User: Which surface does this 92-residue minibinder cover on its target, an ArnR1-like winged helix-turn-helix domain-containing protein from a Candidatus Bathyarchaeota archaeon?

Target: MTRRTRAEVILNILTLASNGVTKTRLMYHCNMNYMHFNRYLKELLEAELIQELKTNSAEGIIRKYKTTEKGMQLVEILRKAKEYINI

Starting binder: SFKRKVEGMVNFFKRNIDKLTKDANEKKALEDTHIEVLDPVFGDDDDEDLEAEDPAEAARYLRRIRRIFRRAAPRFSAKVRRGRAEQLALLQ

Folding the sequences together gives this model.
Amino acid sequence: MTRRTRAEVILNILTLASNGVTKTRLMYHCNMNYMHFNRYLKELLEAELIQELKTNSAEGIIRKYKTTEKGMQLVEILRKAKEYINI
Amino acid sequence: SFKRKVEGMVNFFKRNIDKLTKDANEKKALEDTHIEVLDPVFGDDDDEDLEAEDPAEAARYLRRIRRIFRRAAPRFSAKVRRGRAEQLALLQ
Repeated sequence: MTRRTRAEVILNILTLASNGVTKTRLMYHCNMNYMHFNRYLKELLEAELIQELKTNSAEGIIRKYKTTEKGMQLVEILRKAKEYINI
Repeated sequence: SFKRKVEGMVNFFKRNIDKLTKDANEKKALEDTHIEVLDPVFGDDDDEDLEAEDPAEAARYLRRIRRIFRRAAPRFSAKVRRGRAEQLALLQ
């Protein structure tokens, strides 16, 4: 079985969002269905590991998600842990 | 629902993208096309309406998907264009 761990999923999401990304693009590259992705995104927003950024453009409001400083610290912790065990 | 069928179709094609092409530029174009297809449904905060069934909305969404694929077609090989045509047929 190749189910991803919760830690592996969180690491992937936060890494992908490090420079800011739209919701649909982030979801696409996380390789998970809509319901699972939204559950994780809600939890990460609530924990302040990821933040929503709104920018105005000629086409309206663009909503992007970007990993916070706290989120980047967790990324480094998880990457380090991966060197020792399979998380 | 039609929205869930679109999600399933894209996910299936994504899992098989390496069988269709090894060209990095073509892979990128396919990914961008898939994201453009998904964005009208999944980019909003109204996520809990995926189960709604509205034939008129489904028809409009299908026409939008066809237009997106047609616009992107010149960037794809004949093999990939055939794969996309099969992908669209699953929605009908």

Expert: It covers a mostly helical patch around target Tyr28, which meets binder Val10, Lys14, Glu31, His34 and Ile35. Binder Phe42 rests against target Met27 and Tyr34, while acidic binder side chains pair with target Arg25 and Arg63. All structures and binding changes here are computed, not measured.

User: What does changing binder arginine 64 to glutamine do?

Expert: The variant is predicted to bind far worse than the start. Arg64, in the binder's third helix, has no lasting contact with the target, yet the variant cannot be placed reliably. The contacts don't explain this.

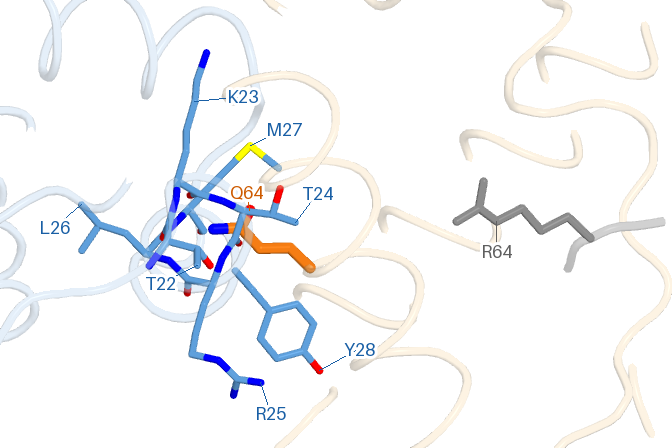
Arginine 64 to glutamine, with the old side chain gray, the new one orange and target residues Thr22 through Tyr28 blue. Dashes in these pictures mark polar contacts in a single prediction; the text counts only contacts that most of the models share.

User: How about glutamate 7 to leucine, isoleucine 35 to alanine and aspartate 47 to glutamate?

Expert: The modelled interaction gets much weaker, with no dependable arrangement. Binder Glu7 originally hydrogen-bonds to the backbone of target Tyr34, Ile35 lies against target Thr24, Arg25 and Tyr28, and loop residue Asp47 only grazes the surface. Leucine cannot make that bond and alanine fills less space, so either could contribute.

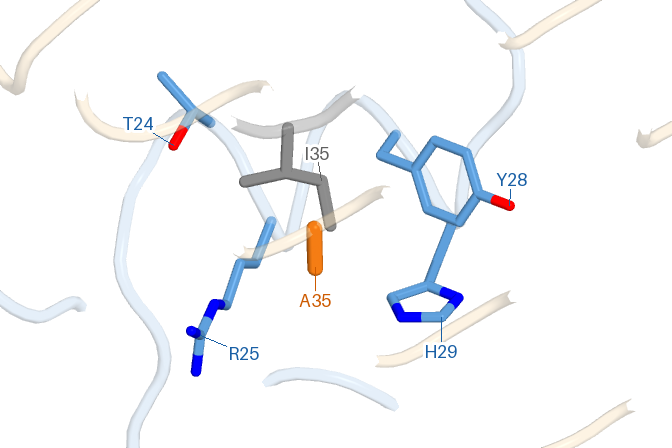
Isoleucine 35 to alanine, beside target Thr24, Arg25, Tyr28 and His29.

User: And isoleucine 35 to aspartate, aspartate 39 to asparagine and glycine 83 to valine?

Expert: These swaps are expected to reduce affinity sharply, and the complex becomes uncertain. In the binder's second helix, a charge replaces nonpolar Ile35, and Asp39, which hydrogen-bonds to target Thr24, turns neutral. Gly83 is outside the interface. Burying a charge is a plausible cost, though it isn't isolated.

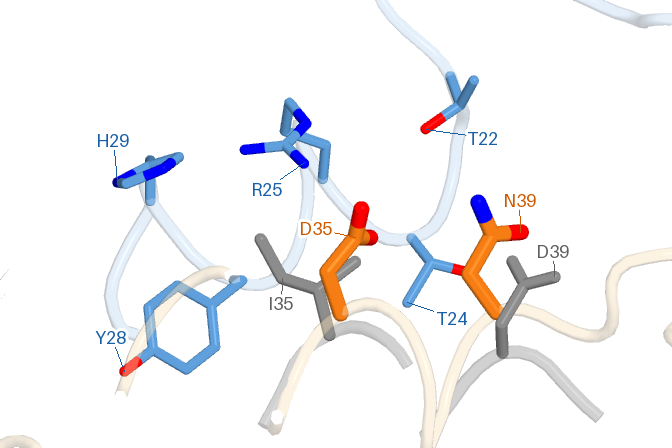
Isoleucine 35 to aspartate and aspartate 39 to asparagine, near target Thr24, Arg25 and Tyr28.

User: What about threonine 21 to alanine, isoleucine 35 to leucine and leucine 90 to glutamate?

Expert: Predicted binding is far worse. Binder Leu35 still meets target Thr24, Arg25 and Tyr28, and the other swapped positions stay off the interface. Binder Leu38 gains contact with target Thr24, while the backbone of binder Asp44 loses its hydrogen bond to target Lys23. These modest shifts hardly account for such a drop.

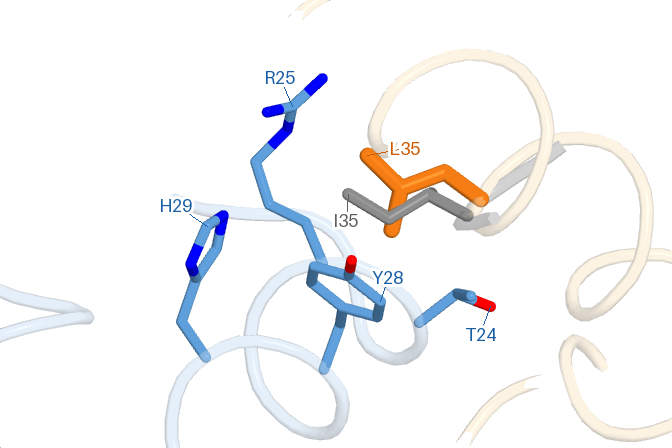
Isoleucine 35 to leucine, with target Thr24, Arg25, Tyr28 and His29.

User: What happens with aspartate 32 to glutamate?

Expert: The modelled interaction becomes much weaker, leaving no trustworthy pose. Asp32, in the binder's second helix, forms a salt bridge with target Arg25. Glutamate keeps the charge but reaches farther, which may fit poorly among its present neighbours.

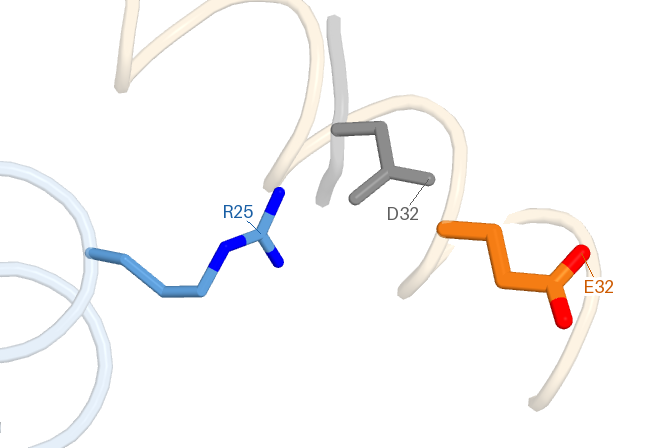
Aspartate 32 to glutamate, beside target Arg25.

User: And leucine 50 to tryptophan?

Expert: This variant is predicted to bind worse. Leu50, in a binder loop, leans on target Tyr34, whereas tryptophan finds no stable contact. The bond from binder Asp44 to target Lys23 also disappears. Perhaps the bulky ring cannot settle where leucine does.

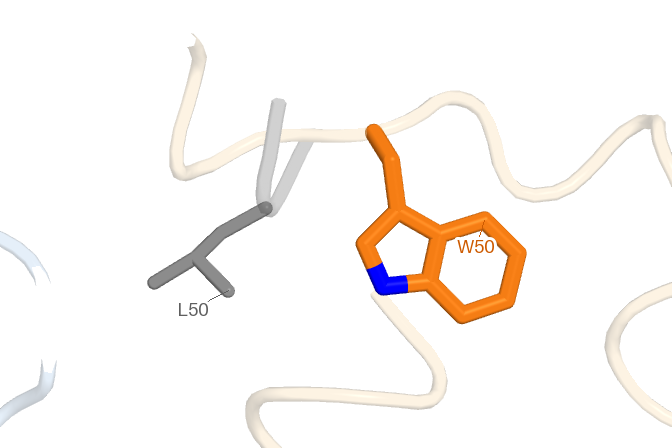
Leucine 50 to tryptophan, with no target residue close enough to draw.

User: How do glutamate 7 to arginine, lysine 14 to glutamate and leucine 50 to valine fare?

Expert: Expected affinity falls steeply, and the binder's placement is unresolved. Lys14, in its first helix, normally lies along target Tyr28 and hydrogen-bonds to that residue's backbone and to target Asn31. Glutamate cannot donate such bonds. The other swaps alter contacts with target Tyr34, so the blame may be shared.

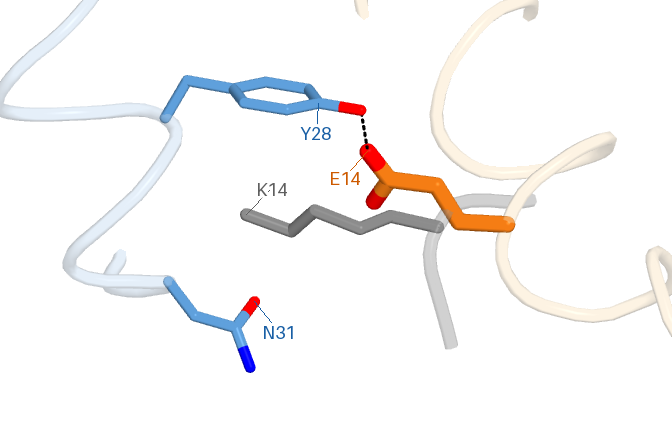
Lysine 14 to glutamate, near target Tyr28 and Asn31.

User: What of arginine 15 to glutamine, threonine 21 to serine and alanine 24 to proline?

Expert: Predicted binding is essentially unchanged, so the start remains the incumbent, the best design so far. None of these positions steadily touches the target. Binder His34 lets go of target Tyr28, while binder Glu31 gains a hydrogen bond to it and Leu38 settles against it, possibly compensating.

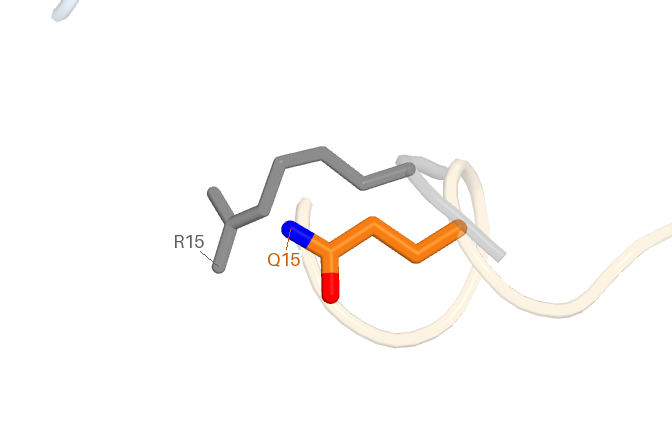
Arginine 15 to glutamine, with no target residue within drawing range.

User: What does phenylalanine 42 to isoleucine do?

Expert: It is expected to reduce affinity greatly, and no reliable complex emerges. Phe42, in the binder's second helix, sits against target Met27 and Tyr34. A flat aromatic ring suits methionine and tyrosine neighbours, and the shorter, branched isoleucine probably cannot span them.

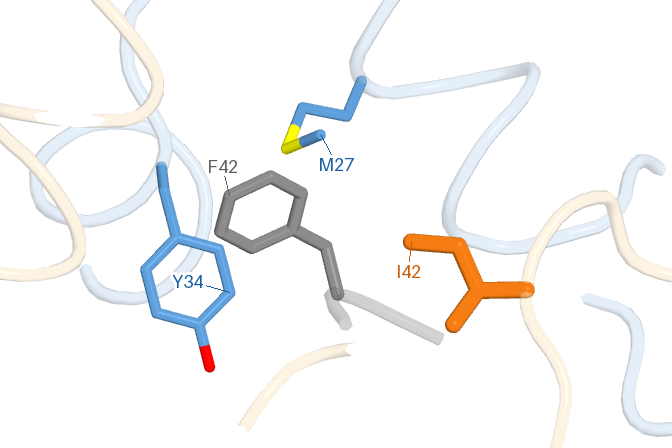
Phenylalanine 42 to isoleucine, beside target Met27 and Tyr34.

User: And phenylalanine 42 to proline?

Expert: This too is predicted to bind far worse, with an uncertain pose. The ring serving target Met27 and Tyr34 is again missing, and proline may also distort the helix.

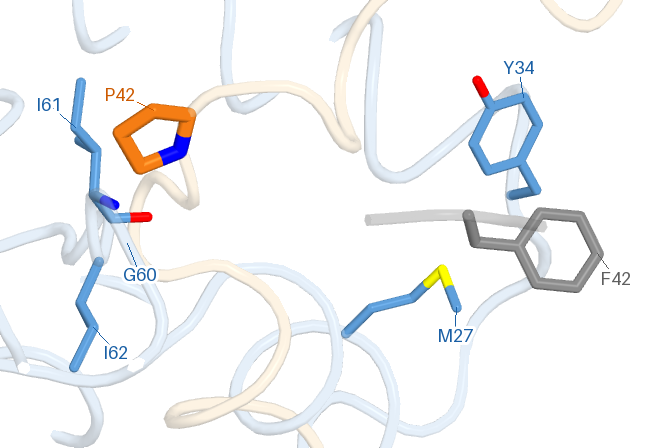
Phenylalanine 42 to proline, with target Met27, Tyr34 and Gly60 through Ile62.

User: How about leucine 50 to glutamate?

Expert: The modelled interaction gets far weaker, and its geometry is in doubt. A charge replaces the nonpolar contact with target Tyr34, in an already acidic binder loop. Together with the tryptophan result, this suggests that a moderately sized hydrophobic residue fits here.

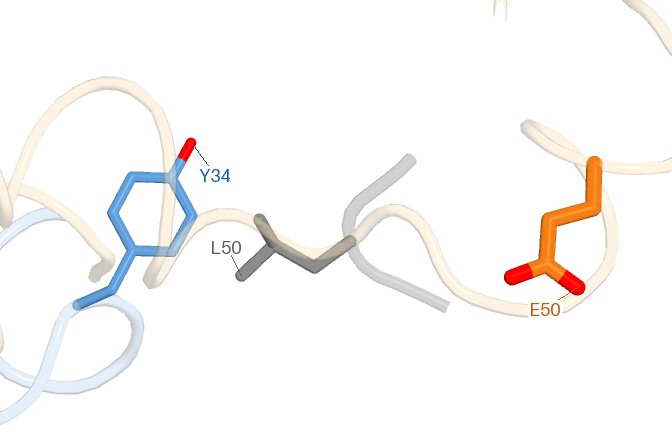
Leucine 50 to glutamate, near target Tyr34.

User: What about arginine 4 to valine?

Expert: Predicted binding is much worse, with no convincing placement. Binder Arg4 only brushes target Met35, which explains little. Valine's low helix propensity might unsettle the first helix.

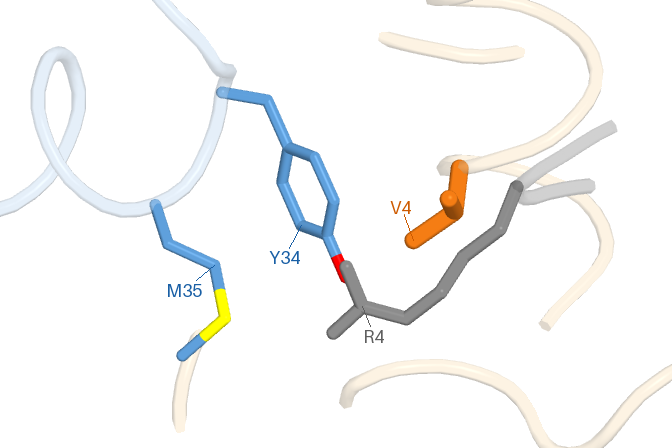
Arginine 4 to valine, near target Tyr34 and Met35.

User: And glutamate 7 to proline?

Expert: A large loss of affinity is expected, and the pose is unreliable. Binder Glu7 rests on target Asn33 and accepts a hydrogen bond from the backbone of target Tyr34. Proline's side chain cannot do that, and it may kink the first helix.

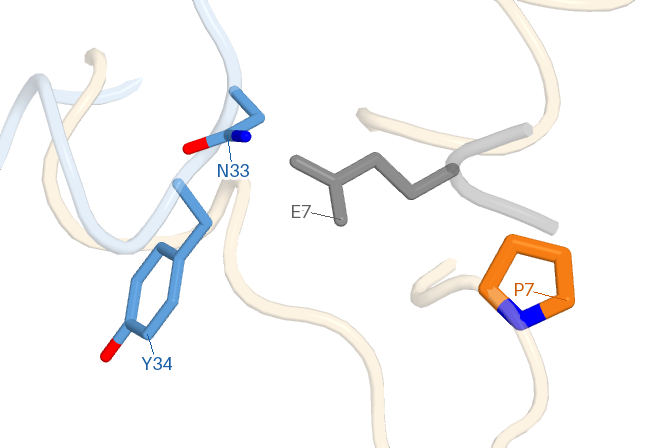
Glutamate 7 to proline, beside target Asn33 and Tyr34.

User: What comes of glutamate 31 to glutamine, aspartate 32 to glutamate and histidine 34 to leucine?

Expert: The modelled interaction gets stronger, and this variant becomes the incumbent. In the binder's second helix, Gln31 and Leu34 both lie against target Tyr28, although histidine's hydrogen bond is gone, and Glu32 keeps the salt bridge to target Arg25. Binder Leu38 now reaches target Thr24 and Tyr28, and binder Glu7 nestles against target Tyr34. Binder Lys28 no longer sits near the like-charged target Arg25, while hydrogen bonds to target Thr24 and Lys23 drop out.

A more hydrophobic surround for target Tyr28 may outweigh those losses, but no single swap can be credited. Glu32 alone is predicted to be very harmful, so its effect seems to depend on its neighbours.

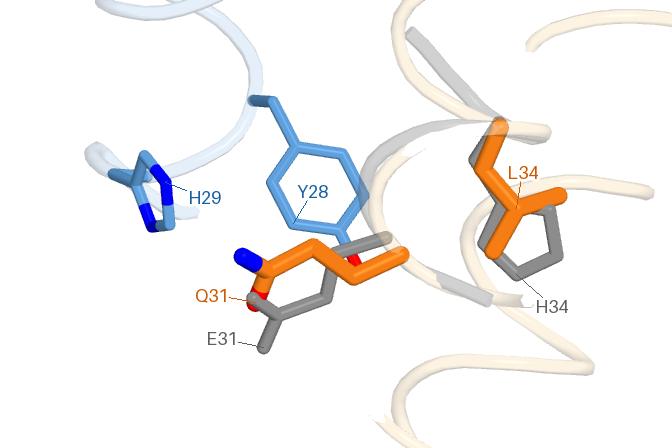
Glutamate 31 to glutamine and histidine 34 to leucine, with target Tyr28 and His29.

User: On that incumbent, what does arginine 64 to glutamine do?

Expert: It is predicted to bind worse, so arginine stays. Neither side chain holds on to the target, but binder Leu34 and Leu38 lose touch with target Tyr28. Gains elsewhere, including a salt bridge from binder Asp45 to target Lys23, apparently don't compensate. Since the swap hurts in both backgrounds, Arg64 may support the binder's fold.

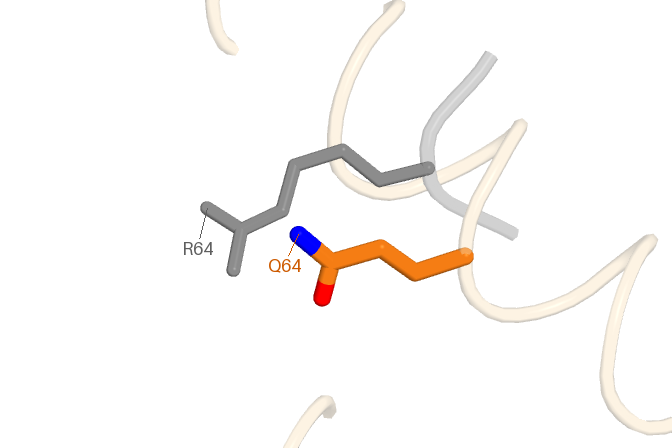
Arginine 64 to glutamine, with no target residue near enough to show.

User: And tyrosine 61 to glutamine?

Expert: This swap is expected to enhance affinity, and it joins the incumbent. Position 61, in the binder's third helix, has no persistent target contact before or after. Binder Lys3 gains contact with target Tyr34, while binder Asp45 comes near the like-charged target Glu52. The benefit is presumably indirect, and the contacts leave its cause unclear.

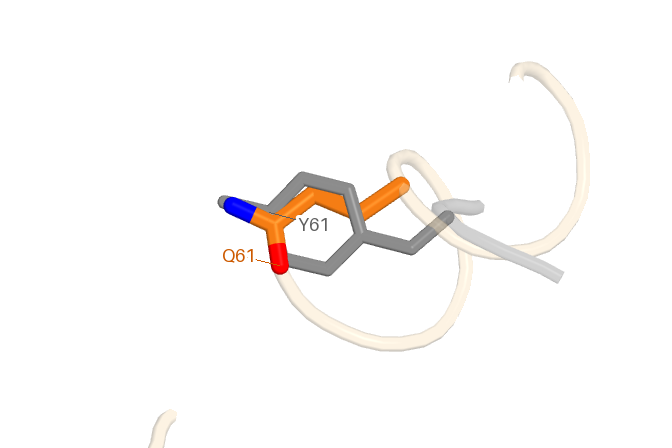
Tyrosine 61 to glutamine, with no target residue close enough to appear.

User: How about glutamate 7 to lysine, isoleucine 35 to proline and phenylalanine 42 to tyrosine?

Expert: Against the new incumbent, the modelled interaction is far weaker, with no credible pose. Lysine cannot accept the backbone hydrogen bond from target Tyr34, proline interrupts the helix facing target Tyr28, and tyrosine adds a hydroxyl near target Met27. Any of these could be responsible.

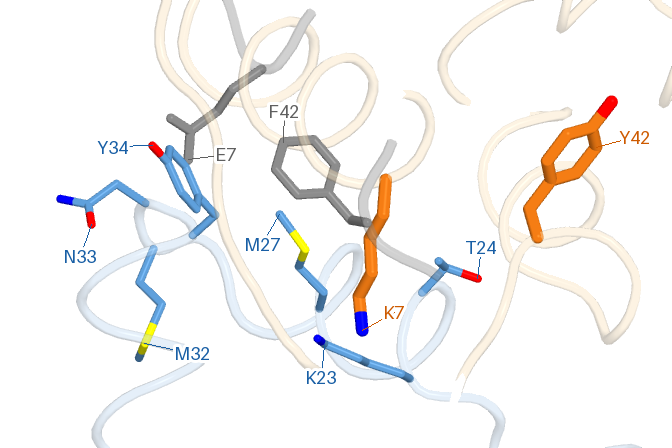
Phenylalanine 42 to tyrosine and glutamate 7 to lysine, with target residues including Met27, Asn33 and Tyr34.

User: What about leucine 34 to glutamine, phenylalanine 42 to glutamine and aspartate 45 to glutamate?

Expert: The variant is predicted to bind much worse and cannot be positioned with confidence. Polar amides replace the hydrophobic groups against target Tyr28, Met27 and Tyr34. Lengthening binder Asp45 may also disturb its salt bridge to target Arg63 and hydrogen bond to target Tyr65. These effects cannot be separated.

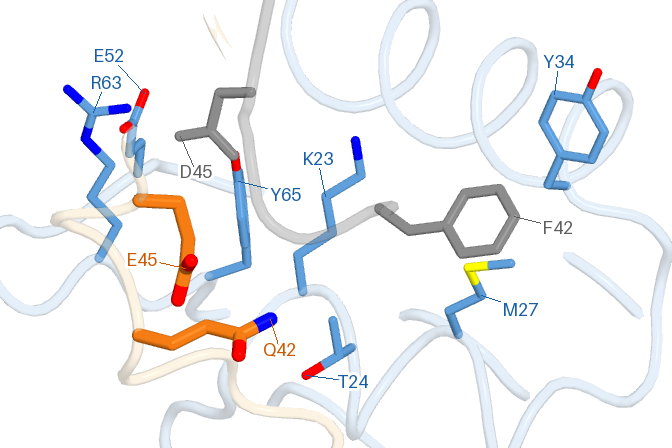
Aspartate 45 to glutamate and phenylalanine 42 to glutamine, with target residues including Met27, Tyr34, Arg63 and Tyr65.

User: Which design comes out best, and what does this target want?

Expert: The best carries glutamate 31 to glutamine, aspartate 32 to glutamate, histidine 34 to leucine and tyrosine 61 to glutamine. It is predicted to bind far better than the start, with a confidently modelled interface.

Its sequence: SFKRKVEGMVNFFKRNIDKLTKDANEKKALQETLIEVLDPVFGDDDDEDLEAEDPAEAARQLRRIRRIFRRAAPRFSAKVRRGRAEQLALLQ

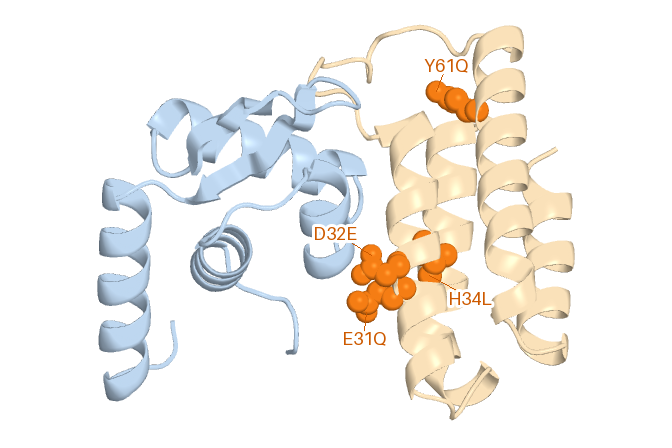
The whole final complex, with the target pale blue, the binder pale orange and side chains that differ from the start as orange spheres.

The predictions favor a largely nonpolar cradle for target Tyr28, built from binder Val10, Leu34, Ile35 and Leu38 and edged by Gln31, along with phenylalanine at binder position 42 against target Met27 and Tyr34. Around this core, they favor a hydrogen-bond acceptor at binder position 7 for the target Tyr34 backbone, a donor such as Lys14 for the target Tyr28 backbone and Asn31, and acids at binder positions 32 and 45 for target Arg25 and Arg63. Glu32 is favored only in the company of Gln31 and Leu34.

In the binder, the predictions argue against proline at helical contact sites, shrinking the core side chains or making them polar, and tryptophan or glutamate in place of Leu50. They also favor Arg4, Gln61 and Arg64, so a residue with little or no target contact is not necessarily free to change.